Engineer: The target is a C2H2-type domain-containing protein from Actinomycetes: MTDEAARWDRYATLLPPAEAQEFTDCRQIGEQEAGLDLLVTTLLKHRVPISDTTRAEIAVAAEEWGVWGTLAPDLGRCVDGGPGDGSLKLIEQADAVRADPFVVVPWLACPRCDRTLARMHHREGWGDHSLGAIRYVLSDGDAPVGLFDRETLWDAVTELRSPCGRFAREPRY

The starting binder is a nanobody: QLQLVESGGGLVQAGGSMRLSCAASRNIEAYENGWHRQAPGKQRELVAKILLDFIEYADSVKGRFTISRDNTKNTVYLQMNSLKVEDTAVYYCAAFNPVVNEYYWGQGTQVTVSS

Predicted complex (target, then binder):
């Protein structure tokens, strides 16, 4: 079983049986974009609470499959189910940082520390930026500490949450 | 925080070659790395910069200078070939943080090209 399959199995448990089957079928036939649209639409329609962690993971899947821009508004409107395991959170409405020739958009955070993952776009020759992110920047506070691409996006998410885990704490004297 | 230390500068005859190095105190892969230079009485100017696959050179050095990076050593290089007297300057290593829109600079290293 792939990591994607395991994640999709978990998300399917959030859906009514018919939609859960259709969602699973989408992954099996290689229609992940349609499956993610069905997931978000169904969660919103039935007002299914989703944790911060689940919301953020669905956002990563949407970015991986090139549908984050389309699904972000509806995913943001899904009912808040609390922090979940507290390991991951979408950054609510972040302003883009313009850093010619790049545009950097804060995207995901570790809830317990200063670590963030941002989407990086390249400013195109006509003043626009690229439609999708060209890279993902892992930061520790203000310091960029890693660069990732779409193929390593889930590795970036793992690094975002690993050192902070559920139990990361400040040292005491 | 981030410290940049240049090395490799000195005196070289016109037509010669020289390699500058910039050692960073931490991983700089996510920074835009660059070299700038300042000749006496002139403003600091970009020489070369690199981020990922995006490399840019000043027109005056294209074909003669090559920027490169070794991420395992946190080091940025400037290979300078076919040096001209006009290349005489203090060369500064730069790292640009695109997350907070900030520059970090090294102390500079003198390159003198004699005729």

Where do they meet?

Analyst: Mostly on the target's strands, including A99, F102, M120, H122, I134, P144 and L147, with D142 in a loop. The nanobody uses A30 and Y31 in CDR1, L51, L52 and F54 in CDR2, and F96, N97, V99 and V100 in CDR3. Numbering is sequential along each chain, with no antibody scheme. All structures and binding effects here are computed predictions, not experimental results.

Engineer: What does N97→T do in CDR3?

Analyst: It ranks worse than the start. N97 hydrogen-bonds to the backbone of target D142 and rests against P144, while the mutant has no reliably predicted pose. The shorter, branched threonine probably cannot reach that backbone. N97 stays.

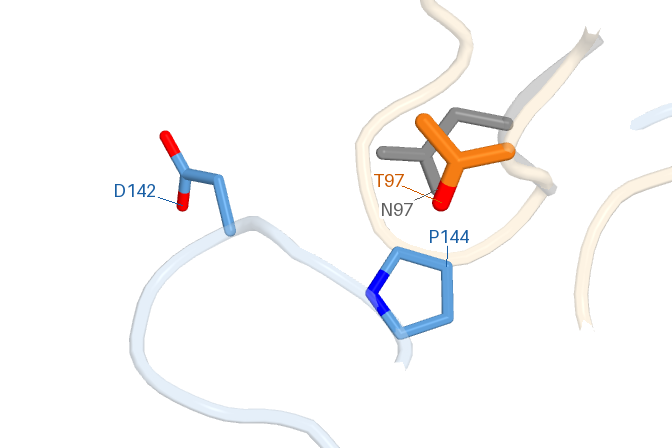
N97→T beside target D142 and P144, with the old side chain gray, the new one orange and target residues blue. Throughout, dashed lines are the polar contacts of just the one model drawn; the discussion ignores those that don't recur across predictions.

Engineer: And P98→V, next door?

Analyst: That ranks better and becomes the working design. Proline only grazes target V97, A99 and V104, whereas valine settles against A99 and V104, and binder V99 gains contact with target V137. A branched nonpolar side chain seems to fill this hydrophobic patch more fully, and removing proline may also let the loop adjust.

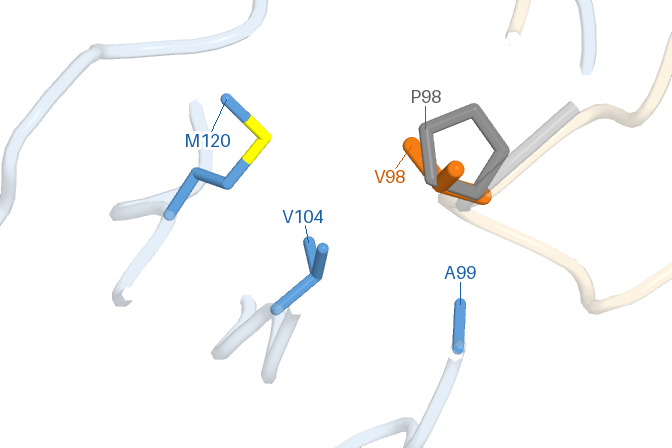
P98→V with target A99, V104 and M120.

Engineer: What about R26→G together with Y31→H in CDR1?

Analyst: The pair is expected to reduce affinity sharply and is dropped. R26 only brushes target A143, Y31 lies against P144, and the mutant cannot be placed with confidence. Losing tyrosine's packing is a plausible cause, but the two substitutions cannot be separated here.

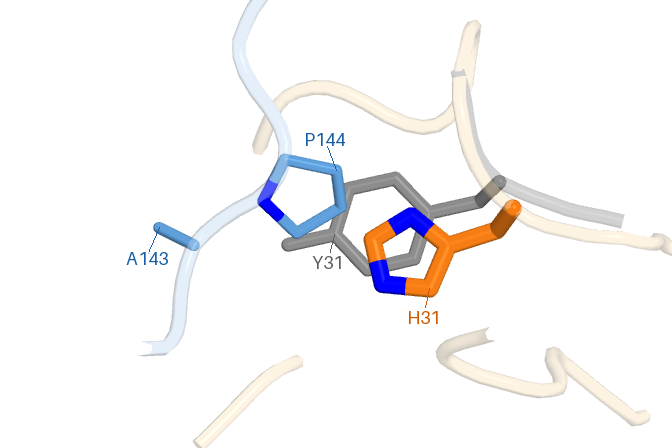
Y31→H with target A143 and P144.

Engineer: How does Y31→F fare alone?

Analyst: It ranks worse, so Y31 remains. Phenylalanine still meets target P144, but binder V99 loses contact with target V137. Only the hydroxyl is removed, which suggests that it matters, although the contacts do not show how.

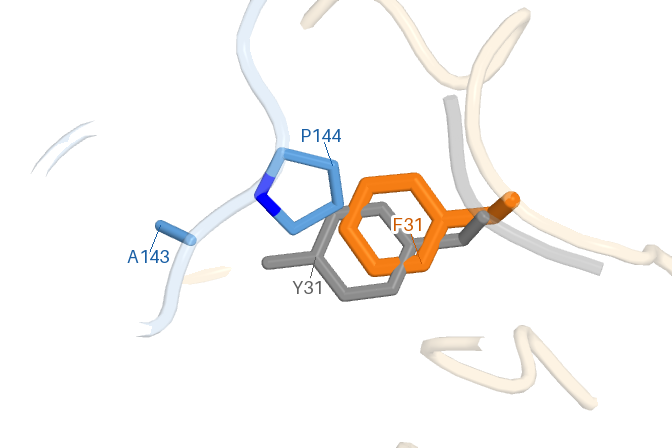
Y31→F with target A143 and P144.

Engineer: What happens with E32→M, also in CDR1?

Analyst: It is expected to enhance affinity and joins V98 in the working design. Glutamate hardly reaches target D100, P101 and F102, while methionine lies against A99 and F102. The gain may come from that nonpolar contact, from removing a negative charge near the acidic D100, or both.

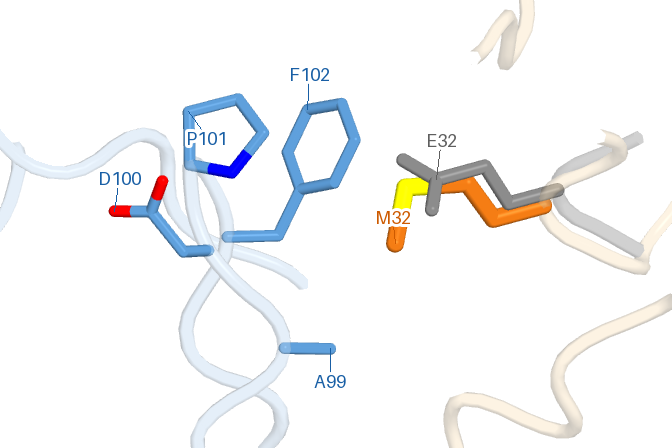
E32→M with target A99, D100, P101 and F102.

Engineer: And A30→G in the same loop?

Analyst: This mutant ranks worse, and A30 is kept. Alanine's methyl group sits against target P144 and L147, which glycine scarcely touches. That small piece of packing appears useful, and glycine may also loosen the loop.

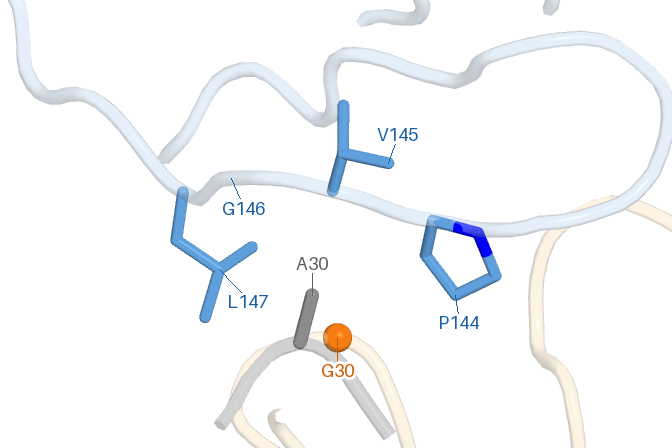
A30→G with target P144, V145, G146 and L147.

Engineer: Suppose A30→W comes with V99→L in CDR3.

Analyst: Together they rank far worse, and neither is kept. Tryptophan spreads over target P144 through L147 and hydrogen-bonds to the V145 backbone. Leucine keeps valine's contact with target V137 and adds S139 and P144, while binder D53 gains a salt bridge to target R135. However, binder M32 leaves target F102, and binder K49 loses its hydrogen bond to the backbone of target D100. The added bulk may shift the nanobody, trading away contacts worth more than the new ones.

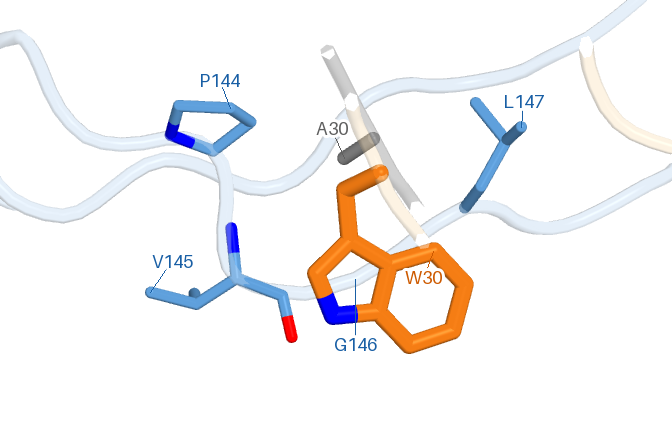
A30→W with target P144, V145, G146 and L147.

Engineer: What does Y31→K give?

Analyst: A mutant that ranks far worse, so tyrosine stays. Where Y31 packs against target P144, the lysine version has no dependable pose. Aromatic rings pair well with proline, and a flexible, charged chain is probably a poor replacement for that flat face.

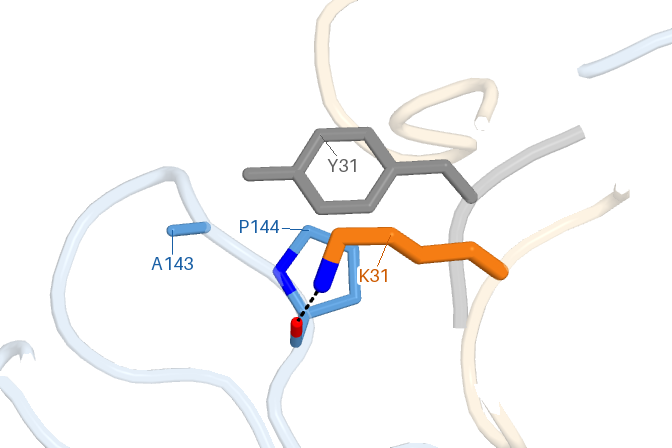
Y31→K with target A143 and P144.

Engineer: How about M32→Q?

Analyst: It ranks about the same, and the working design keeps M32. Glutamine exchanges the packing on target A99 and F102 for a hydrogen bond to the D100 backbone. Since two neutral residues do similarly through different contacts, the earlier gain may owe much to removing glutamate's charge.

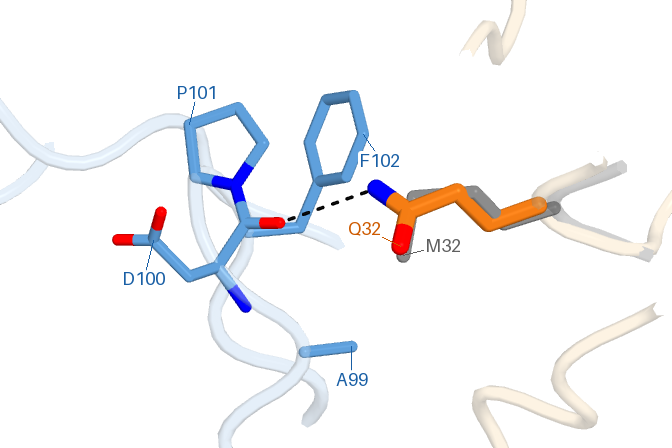
M32→Q with target A99, D100, P101 and F102.

Engineer: Back in CDR3, what about V99→Q?

Analyst: That is expected to reduce affinity and is set aside. Glutamine retains the contact with target V137, adds V104 and hydrogen-bonds to S139. Binder F54 gains target P101, and binder N101 bonds to the backbone of target R98. But F54 loses target F102 and H122, and binder K49 loses its bond to the D100 backbone. Those CDR2 losses may outweigh the gains.

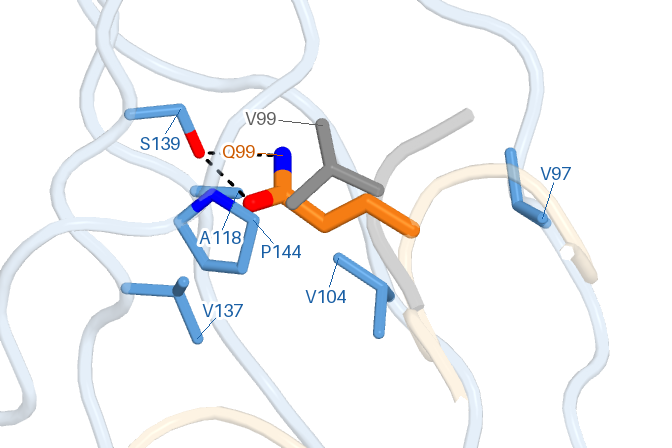
V99→Q with target residues including V104, V137 and S139.

Engineer: And the shorter amide, V99→N?

Analyst: It also ranks worse, leaving V99 in place. Asparagine replaces packing on target V137 with hydrogen bonds to S139 and the D142 backbone. Binder A30 moves from target L147 to G146, and binder E56 is no longer near the like-charged target D100, but K49 again loses its backbone bond. Both amides may gain local hydrogen bonds at the expense of the wider fit.

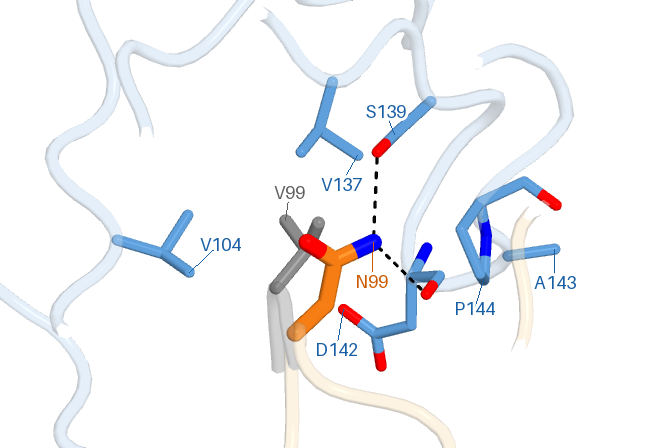
V99→N with target residues including V137, S139 and D142.

Engineer: What comes of Y31→G with L51→I in CDR2?

Analyst: The combination is expected to reduce affinity greatly and is discarded. In the working design, Y31 covers target P144 and L51 meets F102 and M120, while the mutant's placement is uncertain. Removing the ring fits the other setbacks at position 31, but isoleucine's share is unknown.

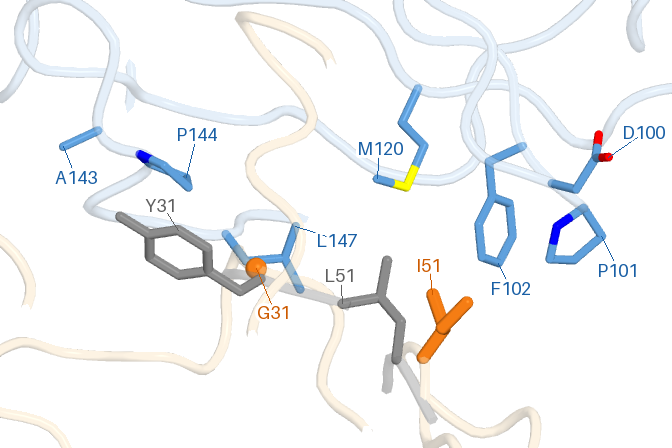
L51→I and Y31→G with target residues including F102, M120 and P144.

Engineer: How does N101→M do in CDR3?

Analyst: It ranks worse and is not adopted. Both side chains touch target V97, so the contacts leave the difference unexplained.

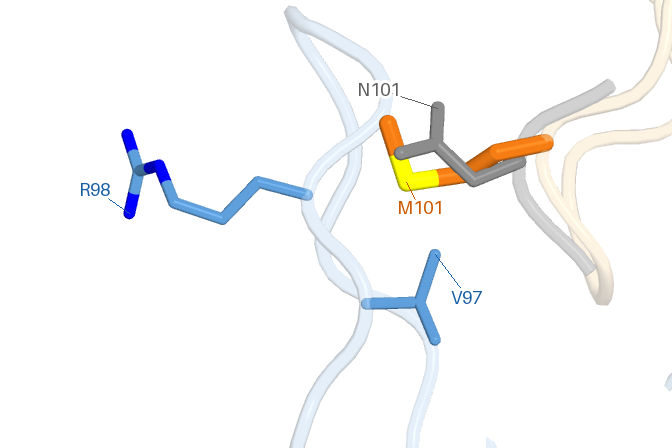
N101→M with target V97 and R98.

Engineer: And N101→W?

Analyst: Tryptophan ranks worse too, so N101 stays. It keeps the contact with target V97 and extends to R98. Taken with methionine, this suggests that a small polar residue suits the position better than a larger hydrophobic one.

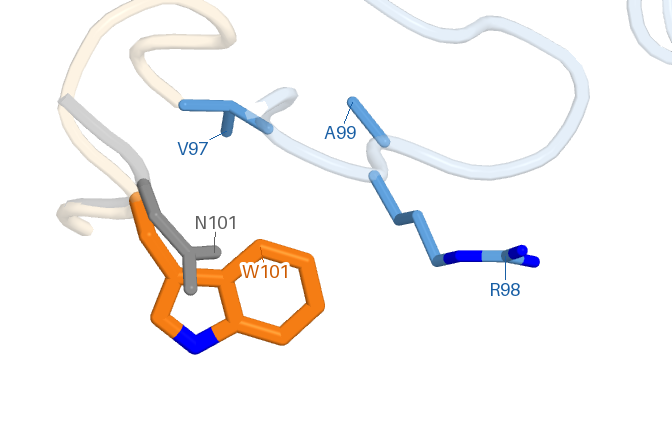
N101→W with target V97, R98 and A99.

Engineer: What about L52→A in CDR2 with V100→I in CDR3?

Analyst: This pair ranks better, and both enter the working design. Alanine largely gives up leucine's contacts with target R135 and L147, while isoleucine touches D142 as valine does. Binder D53 gains a salt bridge to target R135, binder L51 picks up L147, and binder A30 shifts from L147 to G146. Trimming position 52 may give its neighbors room, but neither substitution can be credited alone.

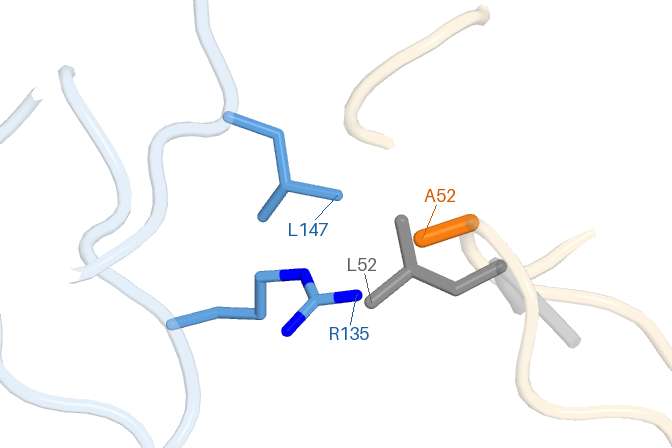
L52→A with target R135 and L147.

Engineer: Which design is best overall?

Analyst: The one carrying E32→M, L52→A, P98→V and V100→I. It ranks far better than the start, and its interface is predicted with confidence.

Its sequence is: QLQLVESGGGLVQAGGSMRLSCAASRNIEAYMNGWHRQAPGKQRELVAKILADFIEYADSVKGRFTISRDNTKNTVYLQMNSLKVEDTAVYYCAAFNVVINEYYWGQGTQVTVSS

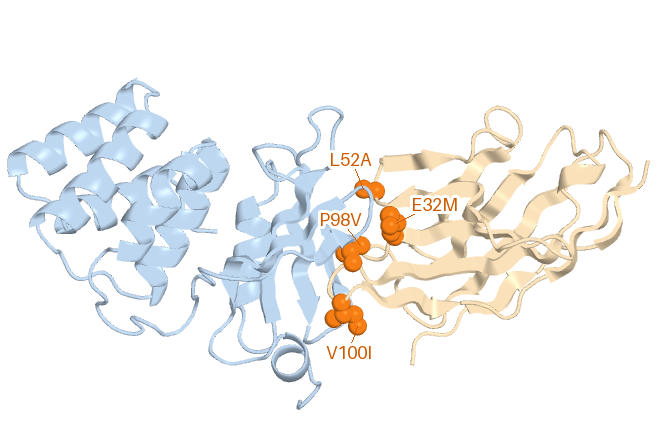
The final complex, with the target pale blue, the binder pale orange and side chains that differ from the start as orange spheres.

Engineer: So what does this target want from a binder?

Analyst: The predictions favor nonpolar packing across its strands, held by a few polar contacts. Binder V98 covers target A99, V104 and M120, with F96 also on A99. Binder L51 meets target F102, M120 and L147, and binder F54 meets F102, H122 and I134. Around target P144, the favored binder residues are alanine at 30, tyrosine at 31 and asparagine at 97, which bonds to the D142 backbone. Binder K49 and D53 form salt bridges with target D100 and R135, respectively.

They also favor a neutral methionine or glutamine at 32, valine over either amide at 99, and alanine at 52 paired with isoleucine at 100. They argue against replacing Y31, shrinking A30 to glycine, putting large hydrophobic residues at 101, or adding bulk at 30 and 99 together. Extra local contacts are not favored when established ones around target D100 and F102 are lost.